# Design review: a nanobody against a DUF551 protein

The target is a DUF551 domain-containing protein from Gammaproteobacteria, and the sequence used may be a single domain of it.

Target sequence: MWHSAETPPKGSIHLWTRDVITVTNHGNVYLLAYMHGENSGTWQRPEEFEPGEQVELWTEHPDKQKPKG

Starting nanobody: DVQLVESGGGLVQAGGSLRLSCAASGFTETSFLDYWGRQAPGKGREWVSGIIVSDGSTAYASSVKGRFTISRDNAKNTLYLQMNNLKPEDTALYYCAKLFVTGGLDLYWGQGTQVTVSS

Here is the predicted structure of the unmutated complex.
Amino acid sequence: MWHSAETPPKGSIHLWTRDVITVTNHGNVYLLAYMHGENSGTWQRPEEFEPGEQVELWTEHPDKQKPKG
Amino acid sequence: DVQLVESGGGLVQAGGSLRLSCAASGFTETSFLDYWGRQAPGKGREWVSGIIVSDGSTAYASSVKGRFTISRDNAKNTLYLQMNNLKPEDTALYYCAKLFVTGGLDLYWGQGTQVTVSS
């Protein structure tokens, strides 16, 4: 299932979420987390991102959706 | 030994249609995500459309939503992009990609097929 970058993974405020598979507007794919703030948050931004590159869509990593163990 | 080969590009008038194909060979595992990107002359690469293999769910860039349709034929191991109502701004080299998530993120992509839309 695809999700908009504007509807990020749920998580606790001021903590990074689980890693998810992200696709950027440049067609690059990264395993990234999101940090929630009180009003807004931010996607992890690797140094490899080009100017203007942003996370556009995400989906769950199939192995990271399973319970541990 | 793995290979992705795009086809179906060409010259078409604005308002026309094309269907791109991406034939995959040599892969021993099923990909997690198949997608199309494009690169116009003198511009950066752009995401176009993708499909999650396990559930068939699709997504599109806003610039092509409603005009382009991505699909797969599992029996032929082929990815398609149906492009309708083409515009000159759709002119680009279109490439397909396959993402595998075993042991990390492994991305494979083809050499691309040229689409030129004249006004």

The site combines hydrophobic strand residues (Ile21, Val23, Val29, Leu31, Leu57) with the target's N-terminal Met1 and Trp2, the turn from Asn25 to Asn28, and the stretch from Thr59 to Pro62. All three CDRs of the starting binder reach it, and framework residues Arg45 and Trp47 hydrogen-bond to the turn. Numbering runs sequentially along each chain and follows no antibody scheme.

All structures, and all verdicts on binding, are computed rather than measured. Each variant is made from the best design so far and compared with it.

## CDR2 at the N-terminus and the neighboring contacts

Variant 1 puts tyrosine in place of the binder's Ile52, which rests against target Met1, Trp2 and Thr59, and arginine in place of Thr58, which grazes Trp2. It ranks worse. Both positions keep their partners, but CDR3 loses contacts with target His61 and Val29. The local contacts do not explain the drop.

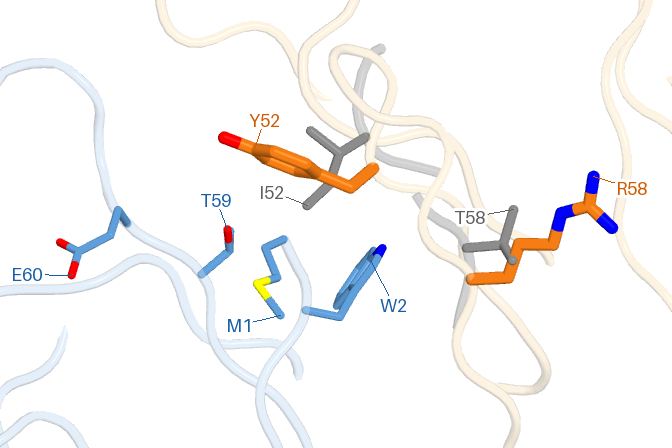
Tyrosine in place of Ile52 and arginine in place of Thr58 near target Met1, Trp2 and Thr59, with old side chains gray, new ones orange and target residues blue. Each close-up shows one of several predicted models, with close polar atoms joined by dashes; the text goes by what most predictions agree on, which may be fewer bonds.

Variant 2 has valine in place of both Phe32 in CDR1 and Leu105 in CDR3. The phenylalanine covers target Ile21, Thr59 and Pro62, and the leucine covers Ile21, Val29, Tyr30 and Leu31. Computed binding goes down. Val32 retains only Pro62 and Val105 only Leu31, suggesting that valine is too short to span these surfaces.

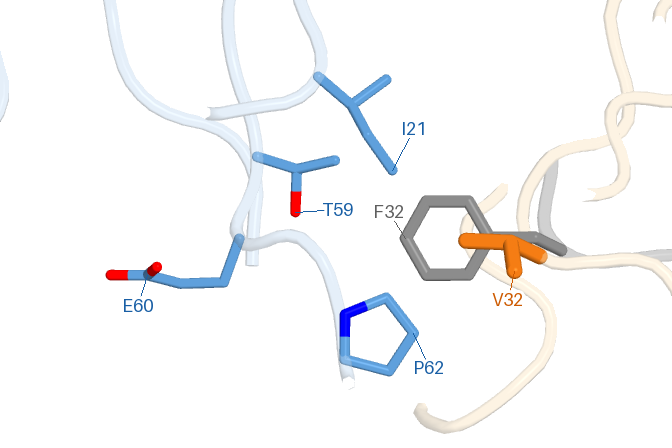
Valine in place of Phe32, beside target Ile21, Thr59 and Pro62.

In variant 3, valine stands in place of CDR2's Gly50, which hardly reaches target Trp2. This is predicted to improve binding, and Val50 is carried forward. It lies against Trp2, probably burying more of the indole ring, while the binder's Trp47 gains packing and a hydrogen bond with target Glu56.

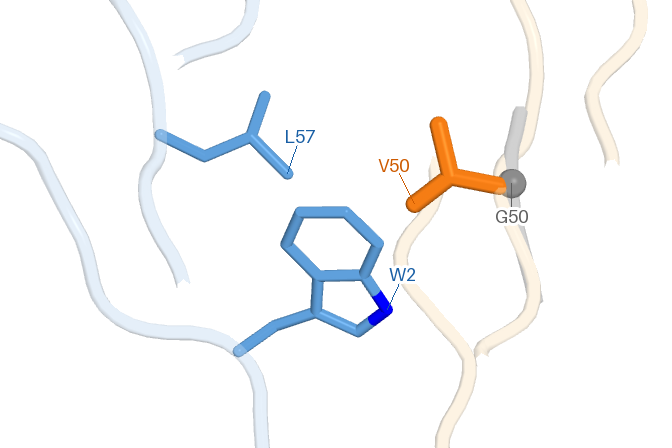
Valine in place of Gly50, beside target Trp2 and Leu57.

Variant 4 combines tyrosine in place of Phe32, over target Ile21, Thr59 and Pro62, with glycine in place of Val50, against Trp2. The pair is expected to reduce affinity. Tyr32 trades Thr59 for a hydrogen bond to the backbone of target Glu60, and Gly50 gives up the Trp2 packing. Losing valine could account for the result, so tyrosine's own effect is unclear.

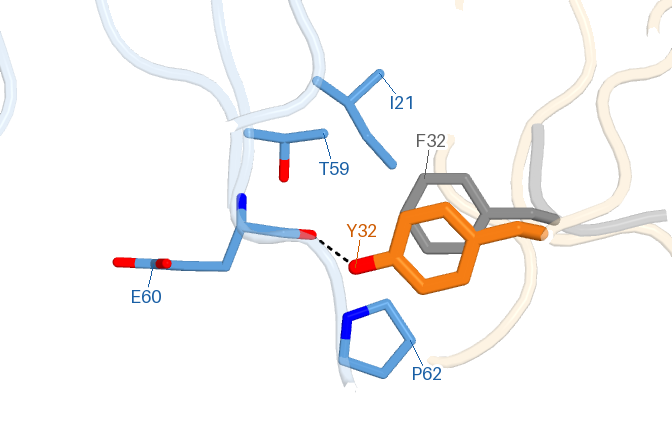
Tyrosine in place of Phe32, with target Ile21, Thr59, Glu60 and Pro62.

## The Gly27 turn, Val29 and the surroundings of Trp2

Variant 5 puts glutamine in place of CDR1's Tyr35, which hydrogen-bonds to the backbone of target Gly27, and leucine in place of Ile52, on Met1, Trp2 and Thr59. It ranks better, and both replacements stay. Gln35 keeps the hydrogen bond and also nestles against Gly27, while Leu52 keeps the same partners. The binder's Ala59 and Leu107 now reach target Leu57 and Val29, respectively, although the Glu56 hydrogen bond and His61 contact disappear. The slimmer glutamine may let the surfaces settle differently, but neither replacement is tested alone.

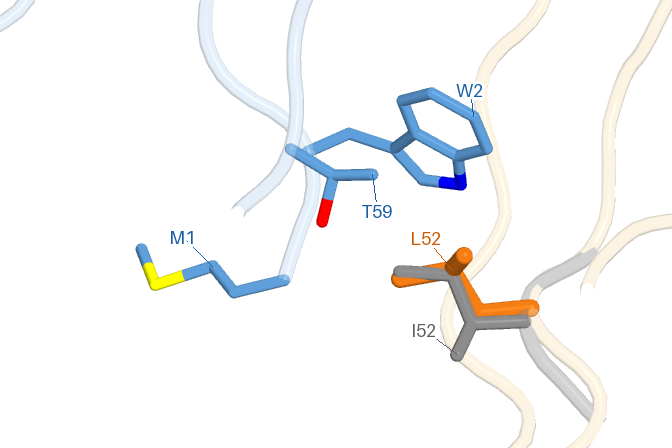
Leucine in place of Ile52, with target Met1, Trp2 and Thr59.

Variant 6 has aspartate in place of Leu99, a CDR3 residue lying on target Val29. Computed binding falls steeply. Asp99 still meets Val29, so the likely cost is stripping water from a charged group beside a side chain that offers no polar partner.

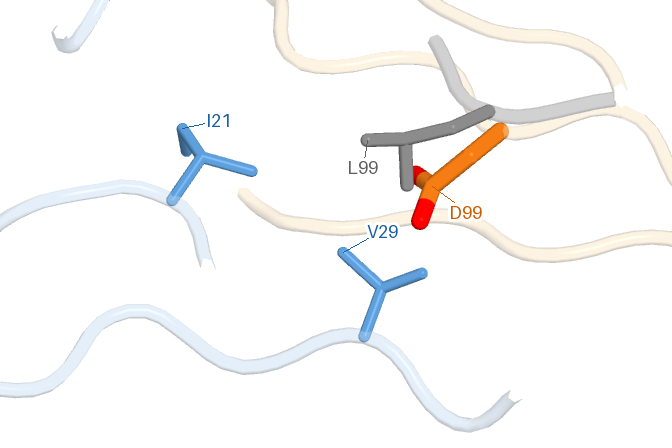
Aspartate in place of Leu99, near target Ile21 and Val29.

Variant 7 puts tyrosine in place of Leu52, on target Met1, Trp2 and Thr59, and methionine in place of Ser57, whose backbone hydrogen-bonds to Trp2. It ranks far worse. Tyr52 holds only Trp2, Met57 loses the hydrogen bond, and the binder's Asp55 loses its bond to the Met1 backbone. The added bulk may push CDR2 off the N-terminus.

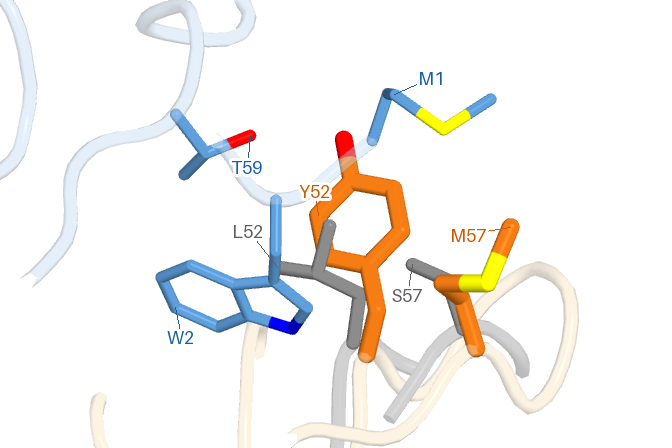
Tyrosine in place of Leu52 and methionine in place of Ser57, near target Met1, Trp2 and Thr59.

Variant 8 carries aspartate in place of CDR1's Leu33, which touches target Trp2, and phenylalanine in place of Leu99, which touches Val29. These are predicted to impair binding severely. No reliable bound arrangement emerges, so the new contacts are unknown. Charge beside Trp2 and crowding near Val29 are only possible explanations.

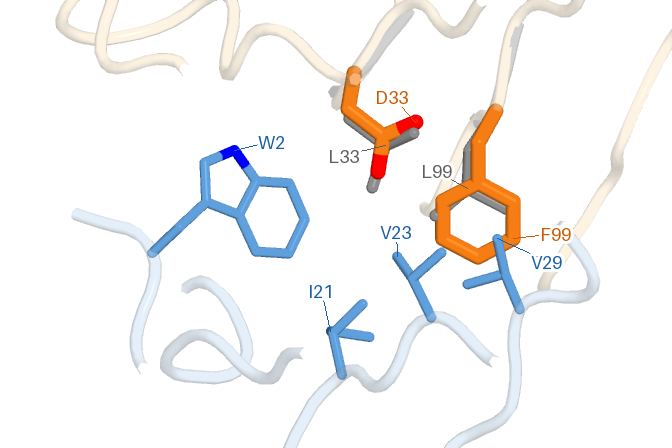
Aspartate in place of Leu33 and phenylalanine in place of Leu99, with target Trp2, Ile21, Val23 and Val29.

In variant 9, methionine takes the place of Val50, against target Trp2, and asparagine that of Leu107, against Val29. Expected affinity drops sharply. Met50 reaches target Val23 as well as Trp2, but Asn107 only skims Val29, and packing by Gln35 on Gly27 and Ala59 on Leu57 is lost. Methionine may wedge the surfaces apart, asparagine may suit Val29 poorly, or both.

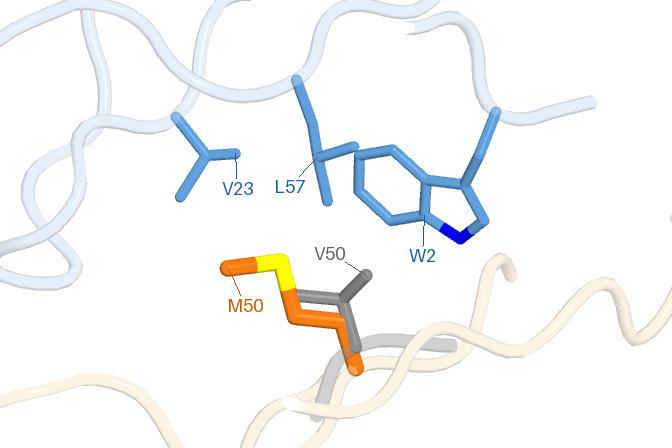
Methionine in place of Val50, with target Trp2, Val23 and Leu57.

## The strand face and its N-terminal border

Variant 10 puts tyrosine in place of Gln35, at target Gly27, and methionine in place of Leu105, now on Ile21, Tyr30 and Leu31. It ranks worse. Met105 exchanges Ile21 for Val29, and Tyr35 keeps the Gly27 hydrogen bond without the packing. Ala59 also loses target Leu57 and Leu107 loses Val29, which may reflect a return to the earlier fit.

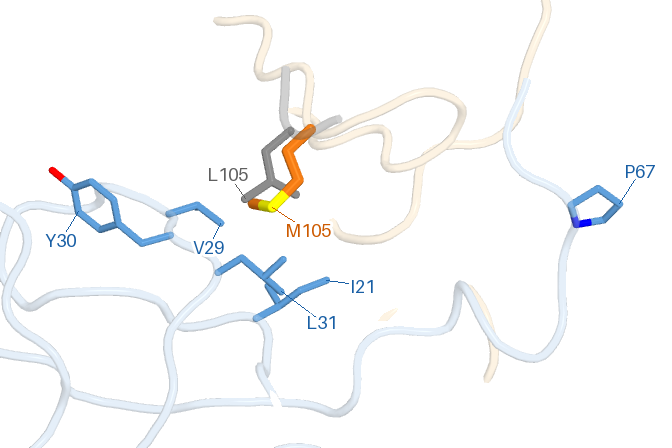
Methionine in place of Leu105, near target Ile21, Val29, Tyr30 and Leu31.

Variant 11 has serine in place of the binder's Ala59, which contacts target Trp2 and Leu57. The replacement is predicted to be harmless, but brings no gain and is not kept. Ser59 retains only Trp2, suggesting that this Leu57 contact matters little by itself.

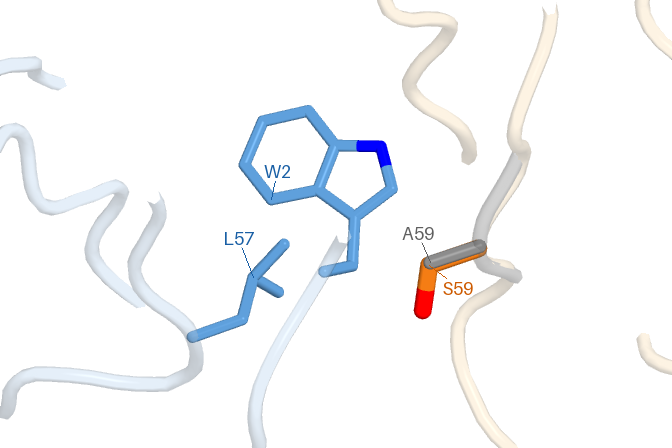
Serine in place of Ala59, beside target Trp2 and Leu57.

Variant 12 puts methionine in place of Leu33, which leans on target Trp2, and aspartate in place of Ser57, whose backbone hydrogen-bonds to the same residue. Computed binding goes up, making this the best design so far. Met33 stays on Trp2. Asp57 preserves the existing bond, adds one to the Trp2 backbone, and lies against Met1 and Trp2. A carboxylate accepts hydrogen bonds well from backbone amides, which plausibly secures the end of the target chain.

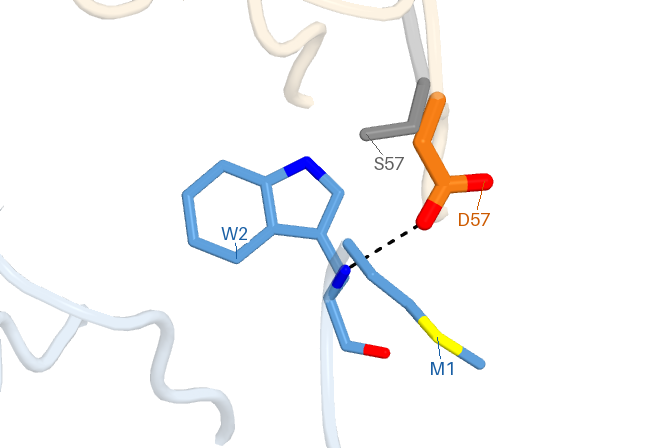
Aspartate in place of Ser57, beside target Met1 and Trp2.

## CDR3 and CDR1 around Pro62 and the periphery

Variant 13 has asparagine in place of Val101, on target His61 and Pro62, and valine in place of Leu107, on Val29. Together they are predicted to be harmful. Both new residues merely brush the target, and Leu105 loses contact with Val29. Reduced hydrophobic coverage by CDR3 is the likely cause.

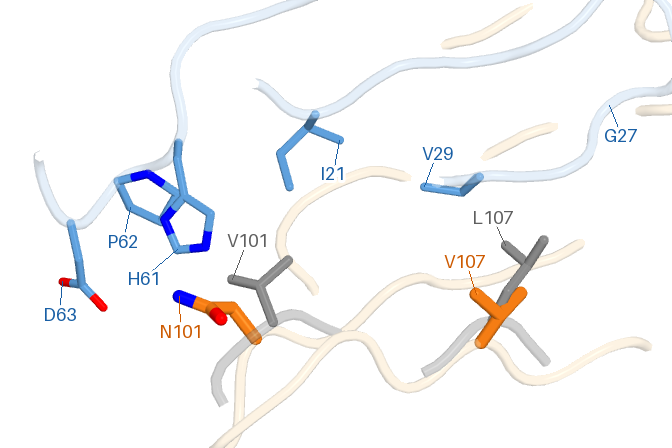
Asparagine in place of Val101 and valine in place of Leu107, near target Val29, His61, Pro62 and Asp63.

Variant 14 puts isoleucine in place of CDR1's Thr30, which has no lasting contact with the target. It ranks about the same and is not adopted. Ile30 finds no partner either, so its extra hydrophobic surface probably goes unused.

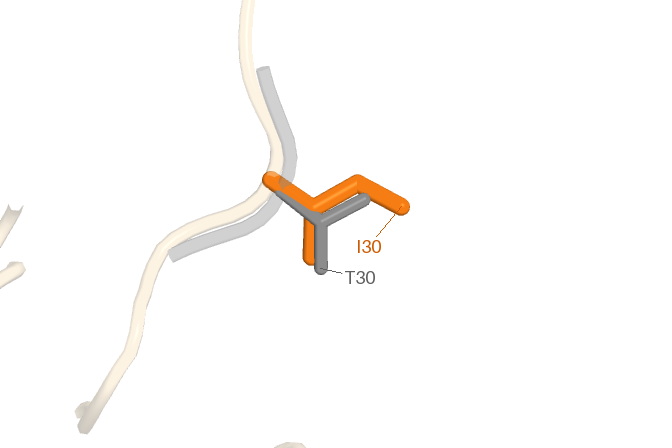
Isoleucine in place of Thr30, with no target residue close enough to draw.

Variant 15 pairs asparagine in place of Phe32, over target Ile21, Thr59 and Pro62, with tyrosine in place of Gln35, at Gly27. Computed binding goes far down. Asn32 makes only glancing contact with Pro62. Tyr35 keeps its hydrogen bond and leans on Val29, while the binder's Ala59, Leu105 and Leu107 all lose packing. Removing the aromatic cover probably contributes, though the tyrosine may share the cost.

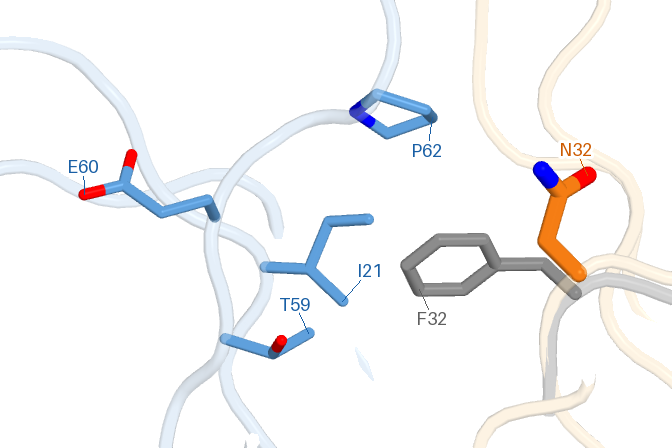
Asparagine in place of Phe32, near target Ile21, Thr59 and Pro62.

Variant 16 has histidine in place of Asp106, a CDR3 residue without a consistent target partner. Predicted binding is essentially unchanged, and aspartate stays. His106 likewise makes no stable contact, which may explain why the charge matters little here.

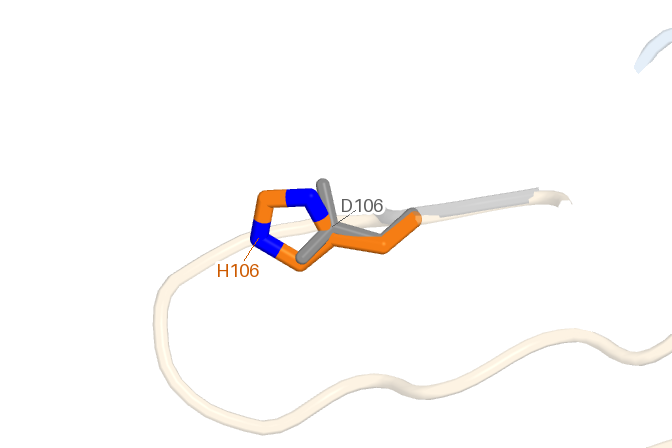
Histidine in place of Asp106, with no target residue near enough to show.

## Backbone contacts at Gly27 and the N-terminus

Variant 17 puts tyrosine in place of Gln35, at target Gly27, and serine in place of Asp57, which engages Met1 and Trp2. It is expected to reduce affinity. Tyr35 keeps only its hydrogen bond, Ser57 only the bond from its own backbone, and Leu107 leaves target Val29. This fits a role for the contacts of Gln35 and Asp57 without separating their contributions.

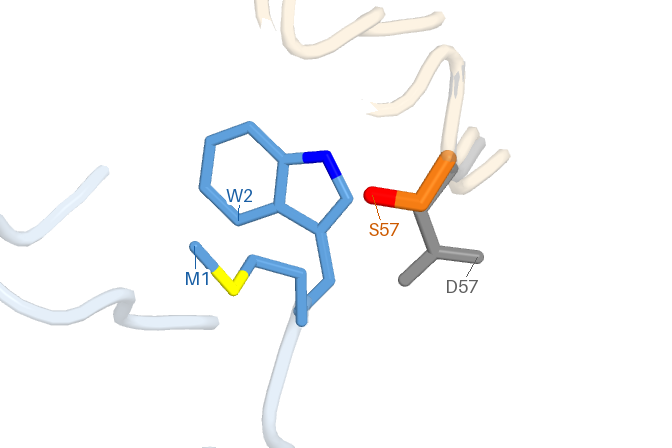
Serine in place of Asp57, beside target Met1 and Trp2.

Variant 18 has tyrosine in place of both Gln35, at target Gly27, and Leu52, on Met1, Trp2 and Thr59. It ranks far worse. Tyr35 bonds to Gly27 and touches Val29, but Tyr52 scarcely meets its neighbors. Asp55 loses its bond to Met1, and Asp57 loses both its Met1 packing and its backbone's bond to Trp2. As in variant 7, a large ring at position 52 may displace CDR2.

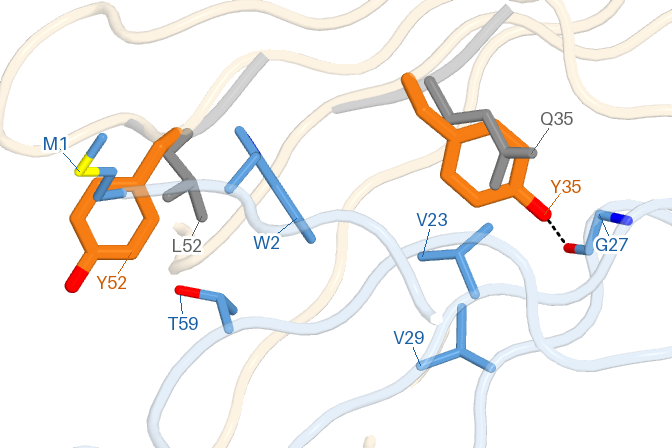
Tyrosine in place of both Gln35 and Leu52, with target Met1, Trp2, Gly27, Val29 and Thr59.

## The whole interface

The best design overall is variant 12, which ranks far better than the start and has a confidently predicted interface. It differs from the start by Met33, Gln35, Val50, Leu52 and Asp57.

Final sequence: DVQLVESGGGLVQAGGSLRLSCAASGFTETSFMDQWGRQAPGKGREWVSVILVSDGDTAYASSVKGRFTISRDNAKNTLYLQMNNLKPEDTALYYCAKLFVTGGLDLYWGQGTQVTVSS

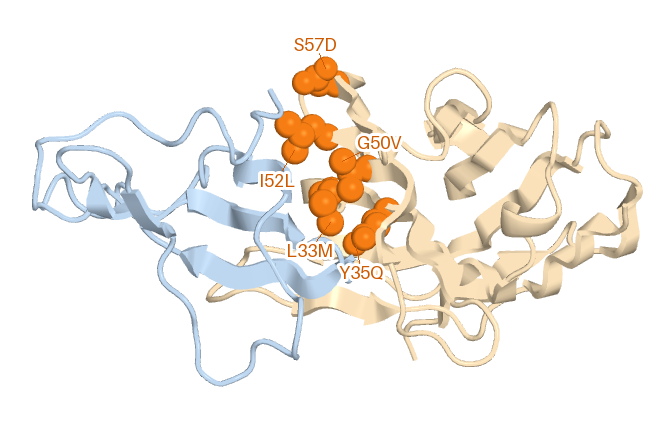
The final complex, with the target pale blue, the binder pale orange and side chains that differ from the start as orange spheres.

Around target Met1 and Trp2, the predictions favor nonaromatic hydrophobic side chains at binder positions 33, 50 and 52, with Asp55 and Asp57 hydrogen-bonding to the target backbone. At the turn, they favor Gln35, alongside the unvaried framework residues Arg45, Trp47 and Trp109. Of the retained replacements, only Val50 is shown to improve computed binding by itself.

Across target Ile21, Val29, Leu31 and Pro62, the preferred cover is hydrophobic: aromatic Phe32 and aliphatic Leu99, Val101, Leu105 and Leu107. The clearest thing to avoid is aspartate at 99. Paired replacements also argue against tyrosine at 35 or 52 and against shorter or polar residues in that cover. Binder positions 30, 59 and 106 tolerate the replacements tried, with no predicted gain.